Client: A tryptophan sits on one strand of this site, on a tail completion protein from an unclassified Caudoviricetes phage. My binder is a helical minibinder of 87 residues.

The target sequence is: MTEDQVHTALIDWLEPLLGITVIKADQSGTRPALPYGMTKLANSGPVYKNVDNIRYRDQGAAPLPMKAMPRVEYEYLYMFYIYGTAGVDLMKRLQMAKELPETQEPLYPDVTLVEMGRINDVPELIGQRWEPRVQTNLTVRTFTDEEFDAYVIKEQSVVYTPERV

The starting binder is: SPTFSERLDEAVAEALRDLLRNAKKYESVEEQRKYLDENVDEYLDELERFIRNNGKELSEEEFKKLVASVEELVYGVIEGYLRMISR

Computed backbone of the complex, before any changes:
């Protein structure tokens, strides 16, 4: 999935869960009615040191090539804000929803919410008034399963260890 | 043209992008944590100067409150990043 697809999937999940509009930080247009949420990508990257995540499987009766199945996992760190006085309670609702695996069912199989951070009080000055605003970090993981043909080095004395499943 | 608040949000986002990009140059979590600990104050000082120079109509109370909000946000993102790479 692209970052934009992941970002959109997260928003589409958050909106019905919290009953609010959620916008992207760089989205043009007028501000929604309070309360509303906003997401902004803070960081992304592959899950490091996944060498042991490369799996090999035989494709049935030899001597056909093996499939190399590198699992490429990507994590995205989103800043998630809620504007309005209901923000803390909505963040608590999100925190409770994360504790229940069935609430993440609409994100499956492509996206998983892995972690939610602390709820931070970060009011914003908009014009000449202070807008109540709270923030948390949401760590989102995606899975990419890729298969590549693996060439078998033909040596007649290779020892195969089957404990790798 | 963008409002003061919009310019500040972008300045914070750019500071975080630059700070985290530089931290990622190190291989270990411990090295990245050390880099972040040693360098975050420079970024916060620059953001505070941005607020002072671009928010001249702010009262001293409003200025202090906004600086505190930016600090809490920056530290929160850093904490989230460090937790992400520590797993």
């Amino acid at each position: 999935m692209t970052e934009d697809q992941v970002h959109t999937a997260l928003i589409d999940w958050l909106e019905p869960l919290l009953g609010i509009t959620v916008i992207k930080a760089d989205q043009s247009g007028t501000r929604p009615a309070l309360p509303y949420g906003m997401t902004k990508l803070a960081n992304s990257g592959p899950v490091y040191k996944n060498v042991d995540n490369i799996r090999y499987r035989d494709q049935g009766a030899a001597p056909l090539p093996m499939k190399a199945m590198p699992r490429v996992e990507y994590e995205y760190l989103y800043m998630f804000y809620i504007y309005g006085t209901a923000g803390v309670d909505l963040m608590k609702r999100l925190q409770m929803a994360k504790e229940l695996p069935e609430t993440q069912e609409p994100l499956y199989p492509d996206v998983t919410l892995v972690e939610m951070g602390r709820i931070n009080d970060v009011p914003e000055l908009i014009g000449q008034r202070w807008e109540p605003r709270v923030q948390t970090n949401l760590t989102v993981r995606t899975f990419t399963d890729e298969e590549f043909d693996a060439y078998v080095i033909k040596e007649q004395s290779v020892v195969y260890t089957p404990e790798r499943v | 043209s963008p409002t003061f608040s919009e310019r500040l949000d972008e300045a914070v986002a750019e500071a975080l992008r630059d700070l985290l990009r530089n931290a990622k140059k190190y291989e270990s979590v411990e090295e990245q944590r050390k880099y972040l600990d040693e360098n975050v104050d420079e970024y916060l000082d620059e953001l505070e100067r941005f607020i002072r120079n671009n928010g001249k109509e702010l009262s001293e109370e409003e200025f202090k409150k906004l600086v505190a909000s930016v600090e809490e946000l920056v530290y929160g993102v850093i904490e989230g990043y460090l937790r992400m790479i520590s797993r």

How do the two meet?

Consultant: Every structure and outcome here comes from computation, and none from a laboratory measurement. The binder lays its first and third helices against the target's strands and nearby loops. The first helix meets target Lys40, Asn43 and Arg133. The third runs from target Trp130, past Val122 and Met79, to the acidic pair Glu75 and Glu115.

Client: Take a binder mutant with glutamate in place of Arg17, arginine in place of Glu79 and glutamate in place of Arg87.

Consultant: It is predicted to be very damaging, and no reliable complex emerges. Arg87, the binder's terminal residue, originally forms salt bridges with target Glu75 and Glu115, which would plausibly repel a glutamate. Arg17 has no steady contact and Glu79 only grazes target Arg118, but any of the three charge reversals could contribute.

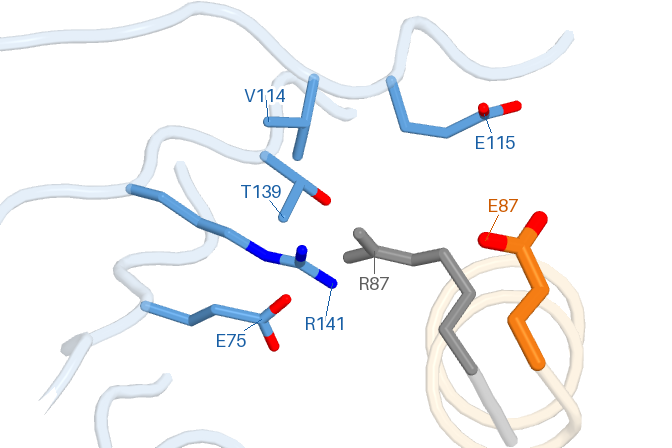
Glutamate in place of Arg87, with the old side chain gray, the new one orange and target residues, including Glu75, Glu115 and Arg141, blue. Dashes in these pictures mark polar contacts in a single prediction; the text follows the consensus of the predictions, so the two can differ.

Client: What about glutamine in place of Glu72?

Consultant: That is predicted to be tolerated, without gain, so the starting design remains the current lead. Glu72, on the third helix, rests against target Asn120 and Asp121 and hydrogen-bonds to the latter's backbone. Glutamine only brushes them, suggesting that this bond contributes little.

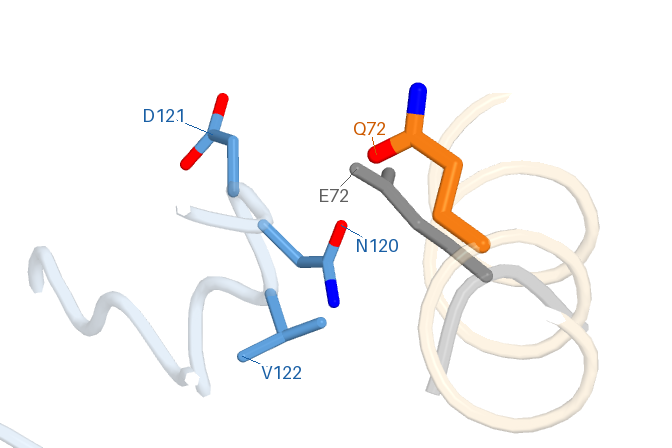
Glutamine in place of Glu72, beside target Asn120, Asp121 and Val122.

Client: And asparagine in place of Lys24?

Consultant: This mutant is a better predicted binder and becomes the current lead. On the first helix, Lys24 hydrogen-bonds to target Asn43 and the backbone of Ser44, whereas asparagine holds no steady contact. Elsewhere, binder Arg17 gains a bond to the backbone of target Leu41 and binder Leu73 meets target Gln135, while binder Ser5 loses its bond to target Leu125. The benefit may therefore be indirect.

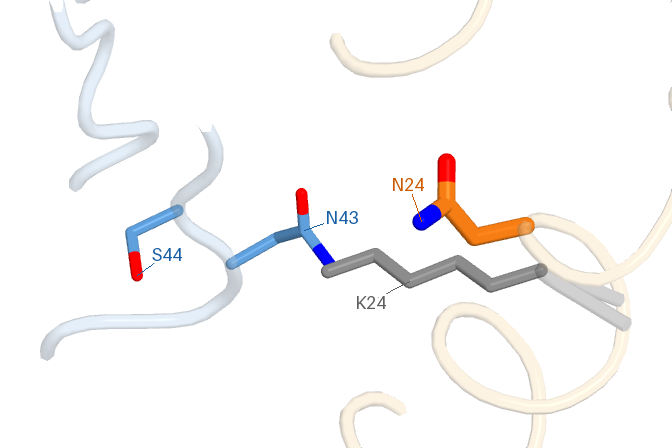
Asparagine in place of Lys24, near target Asn43 and Ser44.

Client: On that lead, how does histidine in place of Arg83 fare?

Consultant: The calculation finds little difference, and the mutation is not kept. Arg83, late in the third helix, forms a salt bridge with target Glu115, which histidine scarcely reaches. That bridge appears dispensable.

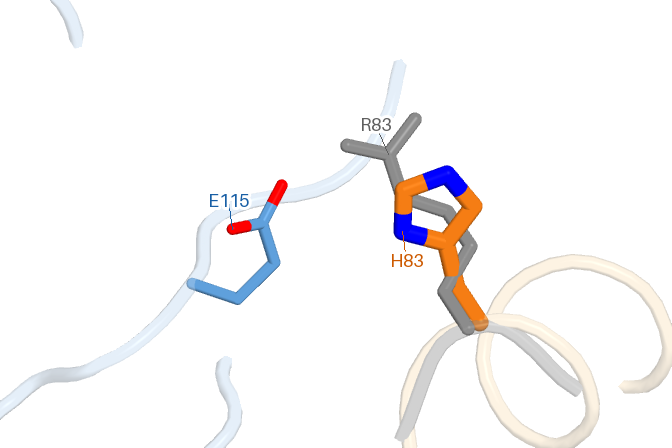
Histidine in place of Arg83, beside target Glu115.

Client: What does histidine in place of Glu72 do?

Consultant: It is expected to bind about equally well, so the current lead stands. The bond to the backbone of target Asp121 goes, contact with target Asn120 thins, and binder Leu73 leaves target Gln135. As with glutamine, losing the acid seems to cost little.

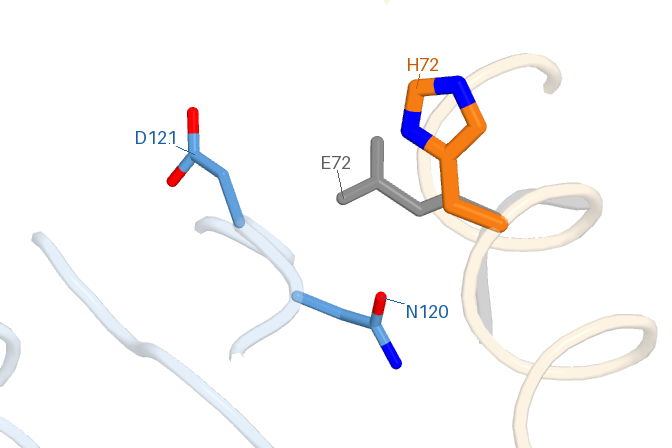
Histidine in place of Glu72, next to target Asn120 and Asp121.

Client: Consider glutamate in place of Asp9, lysine in place of Glu10 and tyrosine in place of Val77.

Consultant: The calculation strongly disfavors this mutant and cannot place it with confidence. In the current lead, Asp9 pairs with target Arg133, Glu10 lies near target Lys40, and Val77 sits against target Met79. A lysine facing another lysine, or a bulky ring in a valine's space, could be responsible, but the effects are not separated.

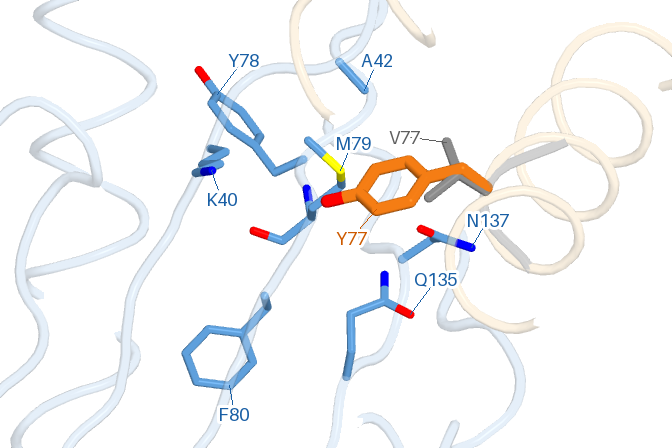
Tyrosine in place of Val77, laid onto the earlier design's pose, near target Lys40, Met79 and Gln135.

Client: How about leucine in place of Ser5, tyrosine in place of Leu20 and tyrosine in place of Glu62?

Consultant: That is a far poorer predicted binder, with no dependable binding position. Leucine cannot make Ser5's side-chain hydrogen bond to target Glu124. Leu20 only skims target Ala42 and Asn43, while Glu62 lies against target Leu125 and Trp130. The larger residues may fit badly, though none can be singled out.

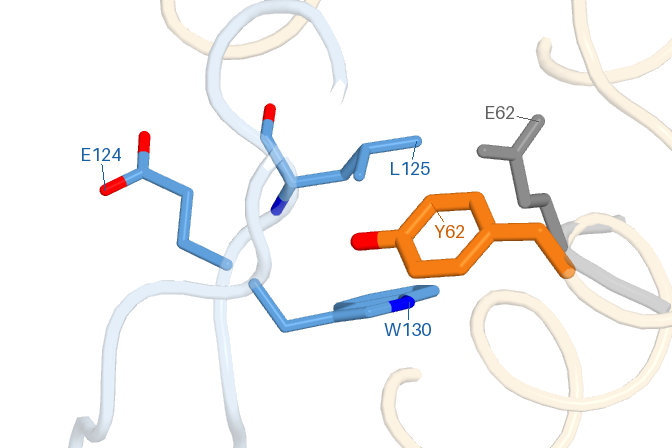
Tyrosine in place of Glu62, laid onto the earlier design's pose, with target Glu124, Leu125 and Trp130.

Client: And serine in place of Leu20, lysine in place of Glu62 and aspartate in place of Arg83?

Consultant: These are predicted to be very damaging together, leaving the complex unresolved. Aspartate would turn the salt bridge with target Glu115 into a meeting of like charges. Shrinking the side chain near target Asn43, or reversing the charge beside target Trp130, may also hurt.

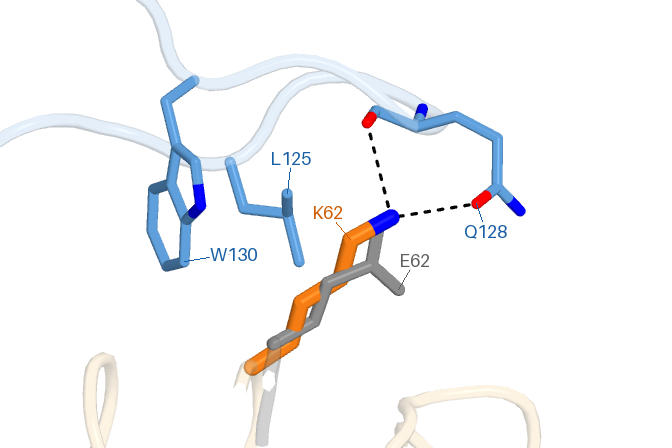
Lysine in place of Glu62, near target Leu125, Gln128 and Trp130.

Client: What of isoleucine in place of Ser5, phenylalanine in place of Leu66 and glutamate in place of Met84?

Consultant: A much weaker binder is expected, and its placement is uncertain. Met84 normally nestles against target Glu75, Leu77 and Thr139, where glutamate would face both an acid and a nonpolar side chain. That is one plausible cause, alongside losing Ser5's bond to target Glu124 and enlarging Leu66 against target Trp130.

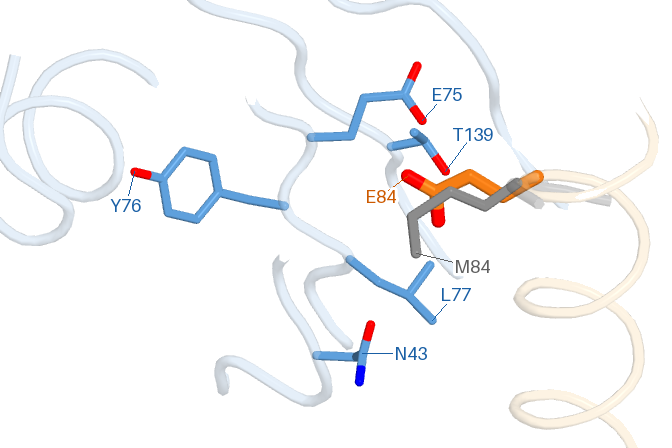
Glutamate in place of Met84, laid onto the earlier design's pose, among target Glu75, Leu77 and Thr139.

Client: Suppose we put asparagine in place of Asp9, lysine in place of Ser69 and aspartate in place of Glu72.

Consultant: This is heavily disfavored by the calculation, which finds no convincing complex. Neutral asparagine cannot keep Asp9's salt bridge to target Arg133, and lysine may crowd the spot where small Ser69 meets target Val122. Position 72 accepts other substitutions, so I suspect those two more, though aspartate is not examined alone.

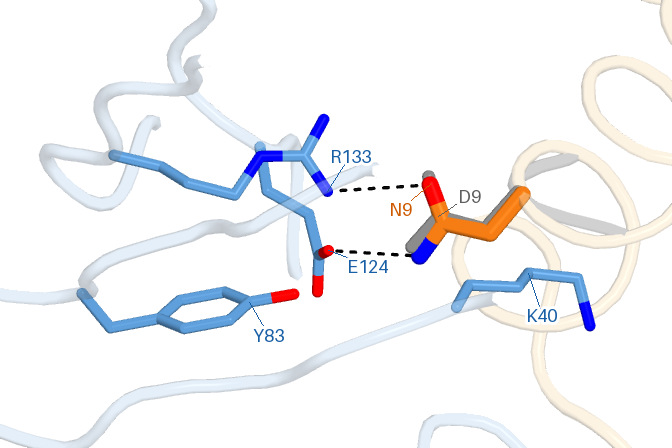
Asparagine in place of Asp9, with target Lys40, Glu124 and Arg133.

Client: What happens with phenylalanine in place of Leu20?

Consultant: The mutation is predicted to be advantageous and joins Asn24 in the current lead. Leucine hardly reaches target Ala42 and Asn43, whereas the ring settles against Asn43. Its broad face probably covers this strand better, even though binder Met84 loses contact with target Thr139.

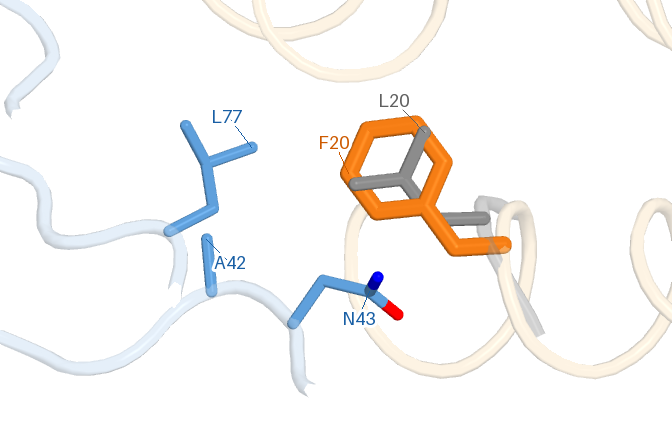
Phenylalanine in place of Leu20, beside target Ala42, Asn43 and Leu77.

Client: Now take asparagine in place of Ser5, tyrosine in place of Ala13 and arginine in place of Tyr81.

Consultant: This mutant is expected to be a much weaker binder. Position 5 switches its hydrogen bond from target Glu124 to the backbone of Leu125, and position 81 still meets target Asn43. Tyr13 keeps alanine's contact with target Lys40 and adds Met79. However, binder Glu10 loses its salt bridge to that lysine, and binder Arg17 leaves target Leu41 and Ala42 to sit near the lysine's positive charge. Disturbed charge pairing and the lost ring at 81 are both possible causes.

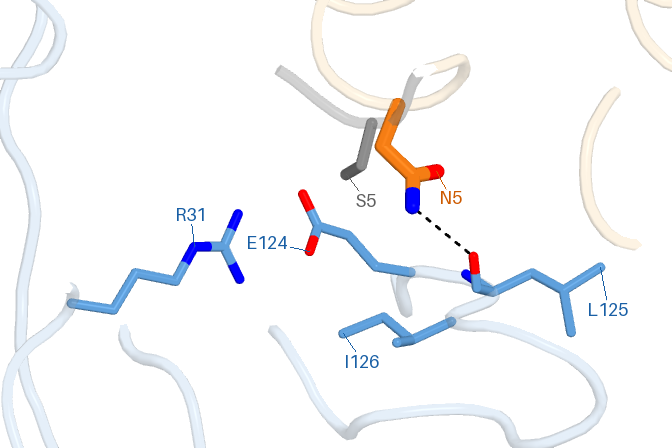
Asparagine in place of Ser5, near target Arg31, Glu124 and Leu125.

Client: What about tyrosine in place of Glu62 by itself?

Consultant: It gives a poorer predicted binder and is dropped. Glutamate touches both target Leu125 and Trp130, while tyrosine keeps only the tryptophan. Binder Met84 regains target Thr139, but that apparently does not compensate. An aromatic residue on the target does not guarantee a good fit for another ring.

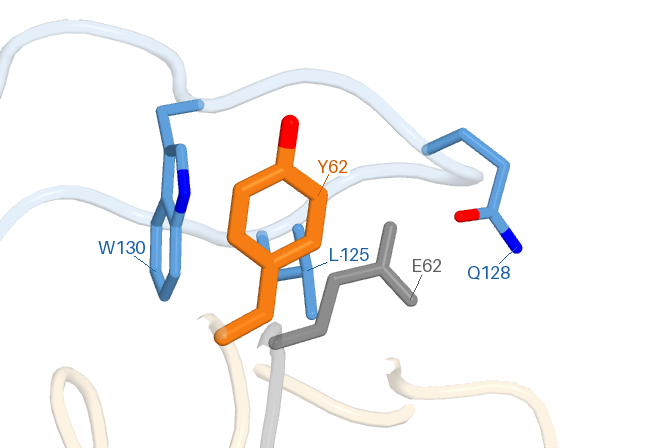
Tyrosine in place of Glu62, beside target Leu125, Gln128 and Trp130.

Client: And serine in place of Thr3, leucine in place of Phe20 and lysine in place of Asn24?

Consultant: The calculation strongly disfavors that combination. Serine loses a faint contact with target Arg31, and leucine still meets target Asn43. Asn24, which in the current lead hydrogen-bonds to target Tyr48, gives way to lysine's bonds with target Asn43 and Ser44. Both earlier gains are undone, though the contacts alone do not explain so large a drop.

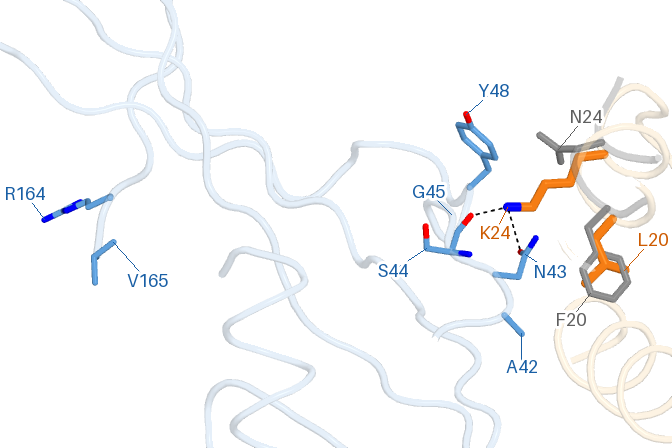
Lysine in place of Asn24 and leucine in place of Phe20, with target Ala42, Asn43, Ser44 and Tyr48.

Client: How about lysine in place of Asn24, methionine in place of Leu58 and asparagine in place of Arg83?

Consultant: This is expected to be a stronger binder, and all three mutations enter the current lead. Lys24 again trades target Tyr48 for Asn43 and Ser44. Met58, in a loop, touches target Leu125 more lightly than leucine, and Asn83 replaces the salt bridge to target Glu115 with a hydrogen bond. Meanwhile, binder Phe4 and Ser5 engage target Leu125 and binder Glu62 hydrogen-bonds to target Trp130, although Ser5 and Arg17 give up bonds to target Glu124 and Leu41. The gain may reflect this wider adjustment, and no single mutation can claim it.

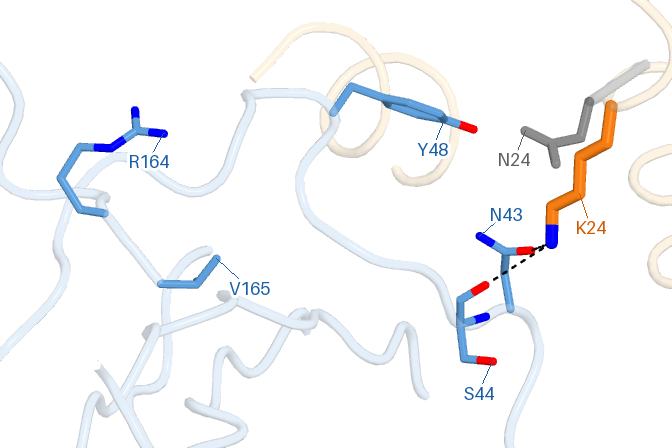
Lysine in place of Asn24, near target Asn43, Ser44 and Tyr48.

Client: Consider tyrosine in place of Leu73, glutamate in place of Val77 and arginine in place of Glu79.

Consultant: The set is predicted to be severely damaging, with no trustworthy arrangement of the two chains. Leu73 fits against target Tyr81, Val122 and Gln135, and Val77 against target Met79, so added bulk and charge probably suit this largely nonpolar patch poorly. Arginine would also replace Glu79's salt bridge to target Arg118 with repulsion.

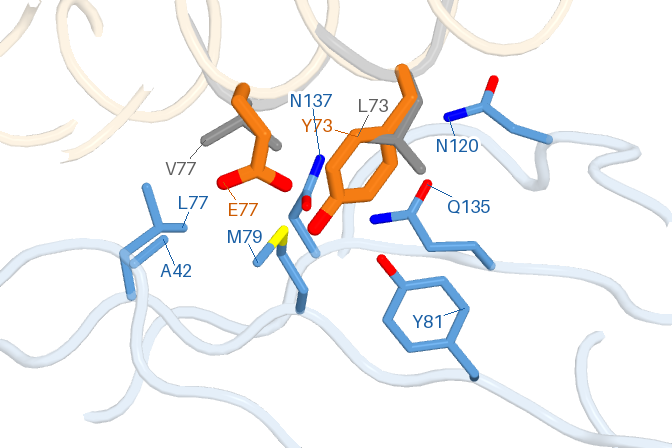
Tyrosine in place of Leu73 and glutamate in place of Val77, laid onto the earlier design's pose, with target Met79, Tyr81 and Gln135.

Client: What does tyrosine in place of Leu66 do?

Consultant: It is predicted to be tolerated, but the current lead keeps leucine. Either side chain lies against target Trp130, suggesting room for a ring here, although binder Ser69 loses touch with target Val122.

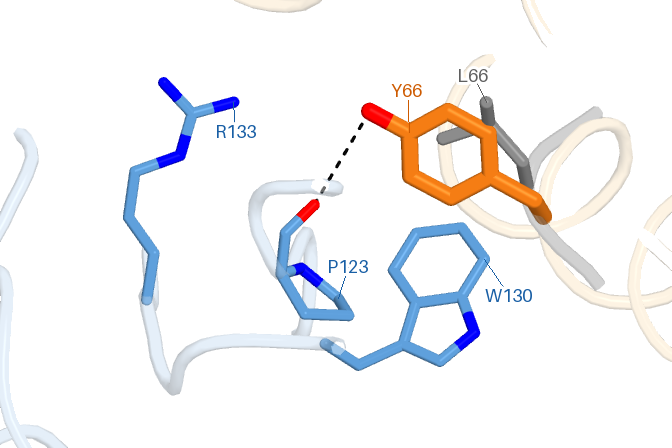
Tyrosine in place of Leu66, beside target Pro123, Trp130 and Arg133.

Client: And asparagine in place of the binder's Tyr81?

Consultant: That mutant is a far poorer predicted binder. Tyrosine rests against target Asn43, while asparagine hydrogen-bonds to it instead. Binder Met58 and Lys65 gain packing, but binder Phe4 leaves target Leu125, Glu62 loses its bond to target Trp130, and Glu79 its bridge to target Arg118. The ring may help seat the whole binder in a way that a hydrogen bond cannot.

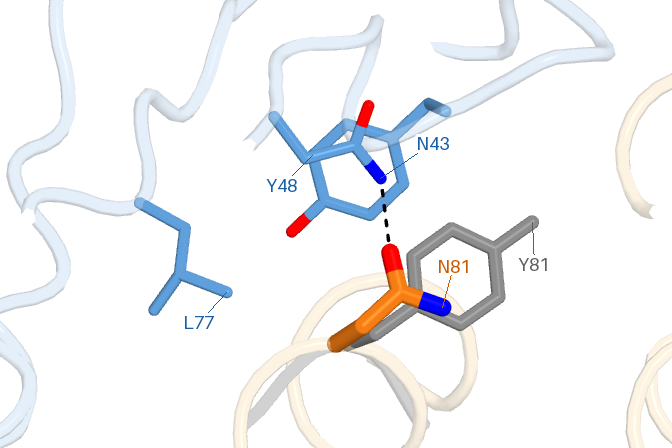
Asparagine in place of binder Tyr81, near target Asn43, Tyr48 and Leu77.

Client: Which design comes out best overall?

Consultant: The current lead, a far better predicted binder than the start, with a confidently modelled interface. It carries phenylalanine in place of Leu20, methionine in place of Leu58 and asparagine in place of Arg83, with position 24 back to lysine.

Its sequence is: SPTFSERLDEAVAEALRDLFRNAKKYESVEEQRKYLDENVDEYLDELERFIRNNGKEMSEEEFKKLVASVEELVYGVIEGYLNMISR

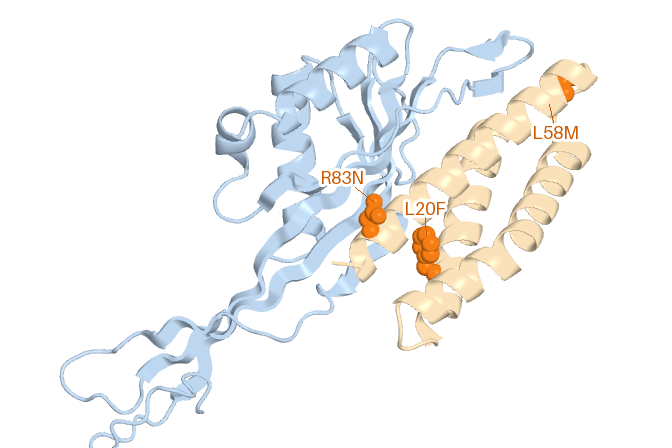
The whole final complex, with the target pale blue, the binder pale orange and the side chains that differ from the start as orange spheres.

Client: So what does this target want from a binder?

Consultant: The predictions favor aromatic rings at binder positions 20 and 81, both against target Asn43, and single mutations support each. Beside target Trp130, they prefer glutamate to tyrosine at binder position 62 and accept leucine or tyrosine at 66. Position 72 tolerates glutamine or histidine, 83 does without a positive charge, and the choice at 24 may depend on the other residues present.

Combined mutants give less certain guidance. They suggest keeping nonpolar Leu73, Val77 and Met84 against the target's strands, and small residues at 13 and 69. They also point to matched charges: binder Asp9, Glu10 and Glu79 facing target Arg133, Lys40 and Arg118, and binder Arg87 facing target Glu75 and Glu115. On these predictions, avoid reversing those charges, putting acids against target Leu77 or Met79, and trading the ring at binder position 81 for a small polar side chain.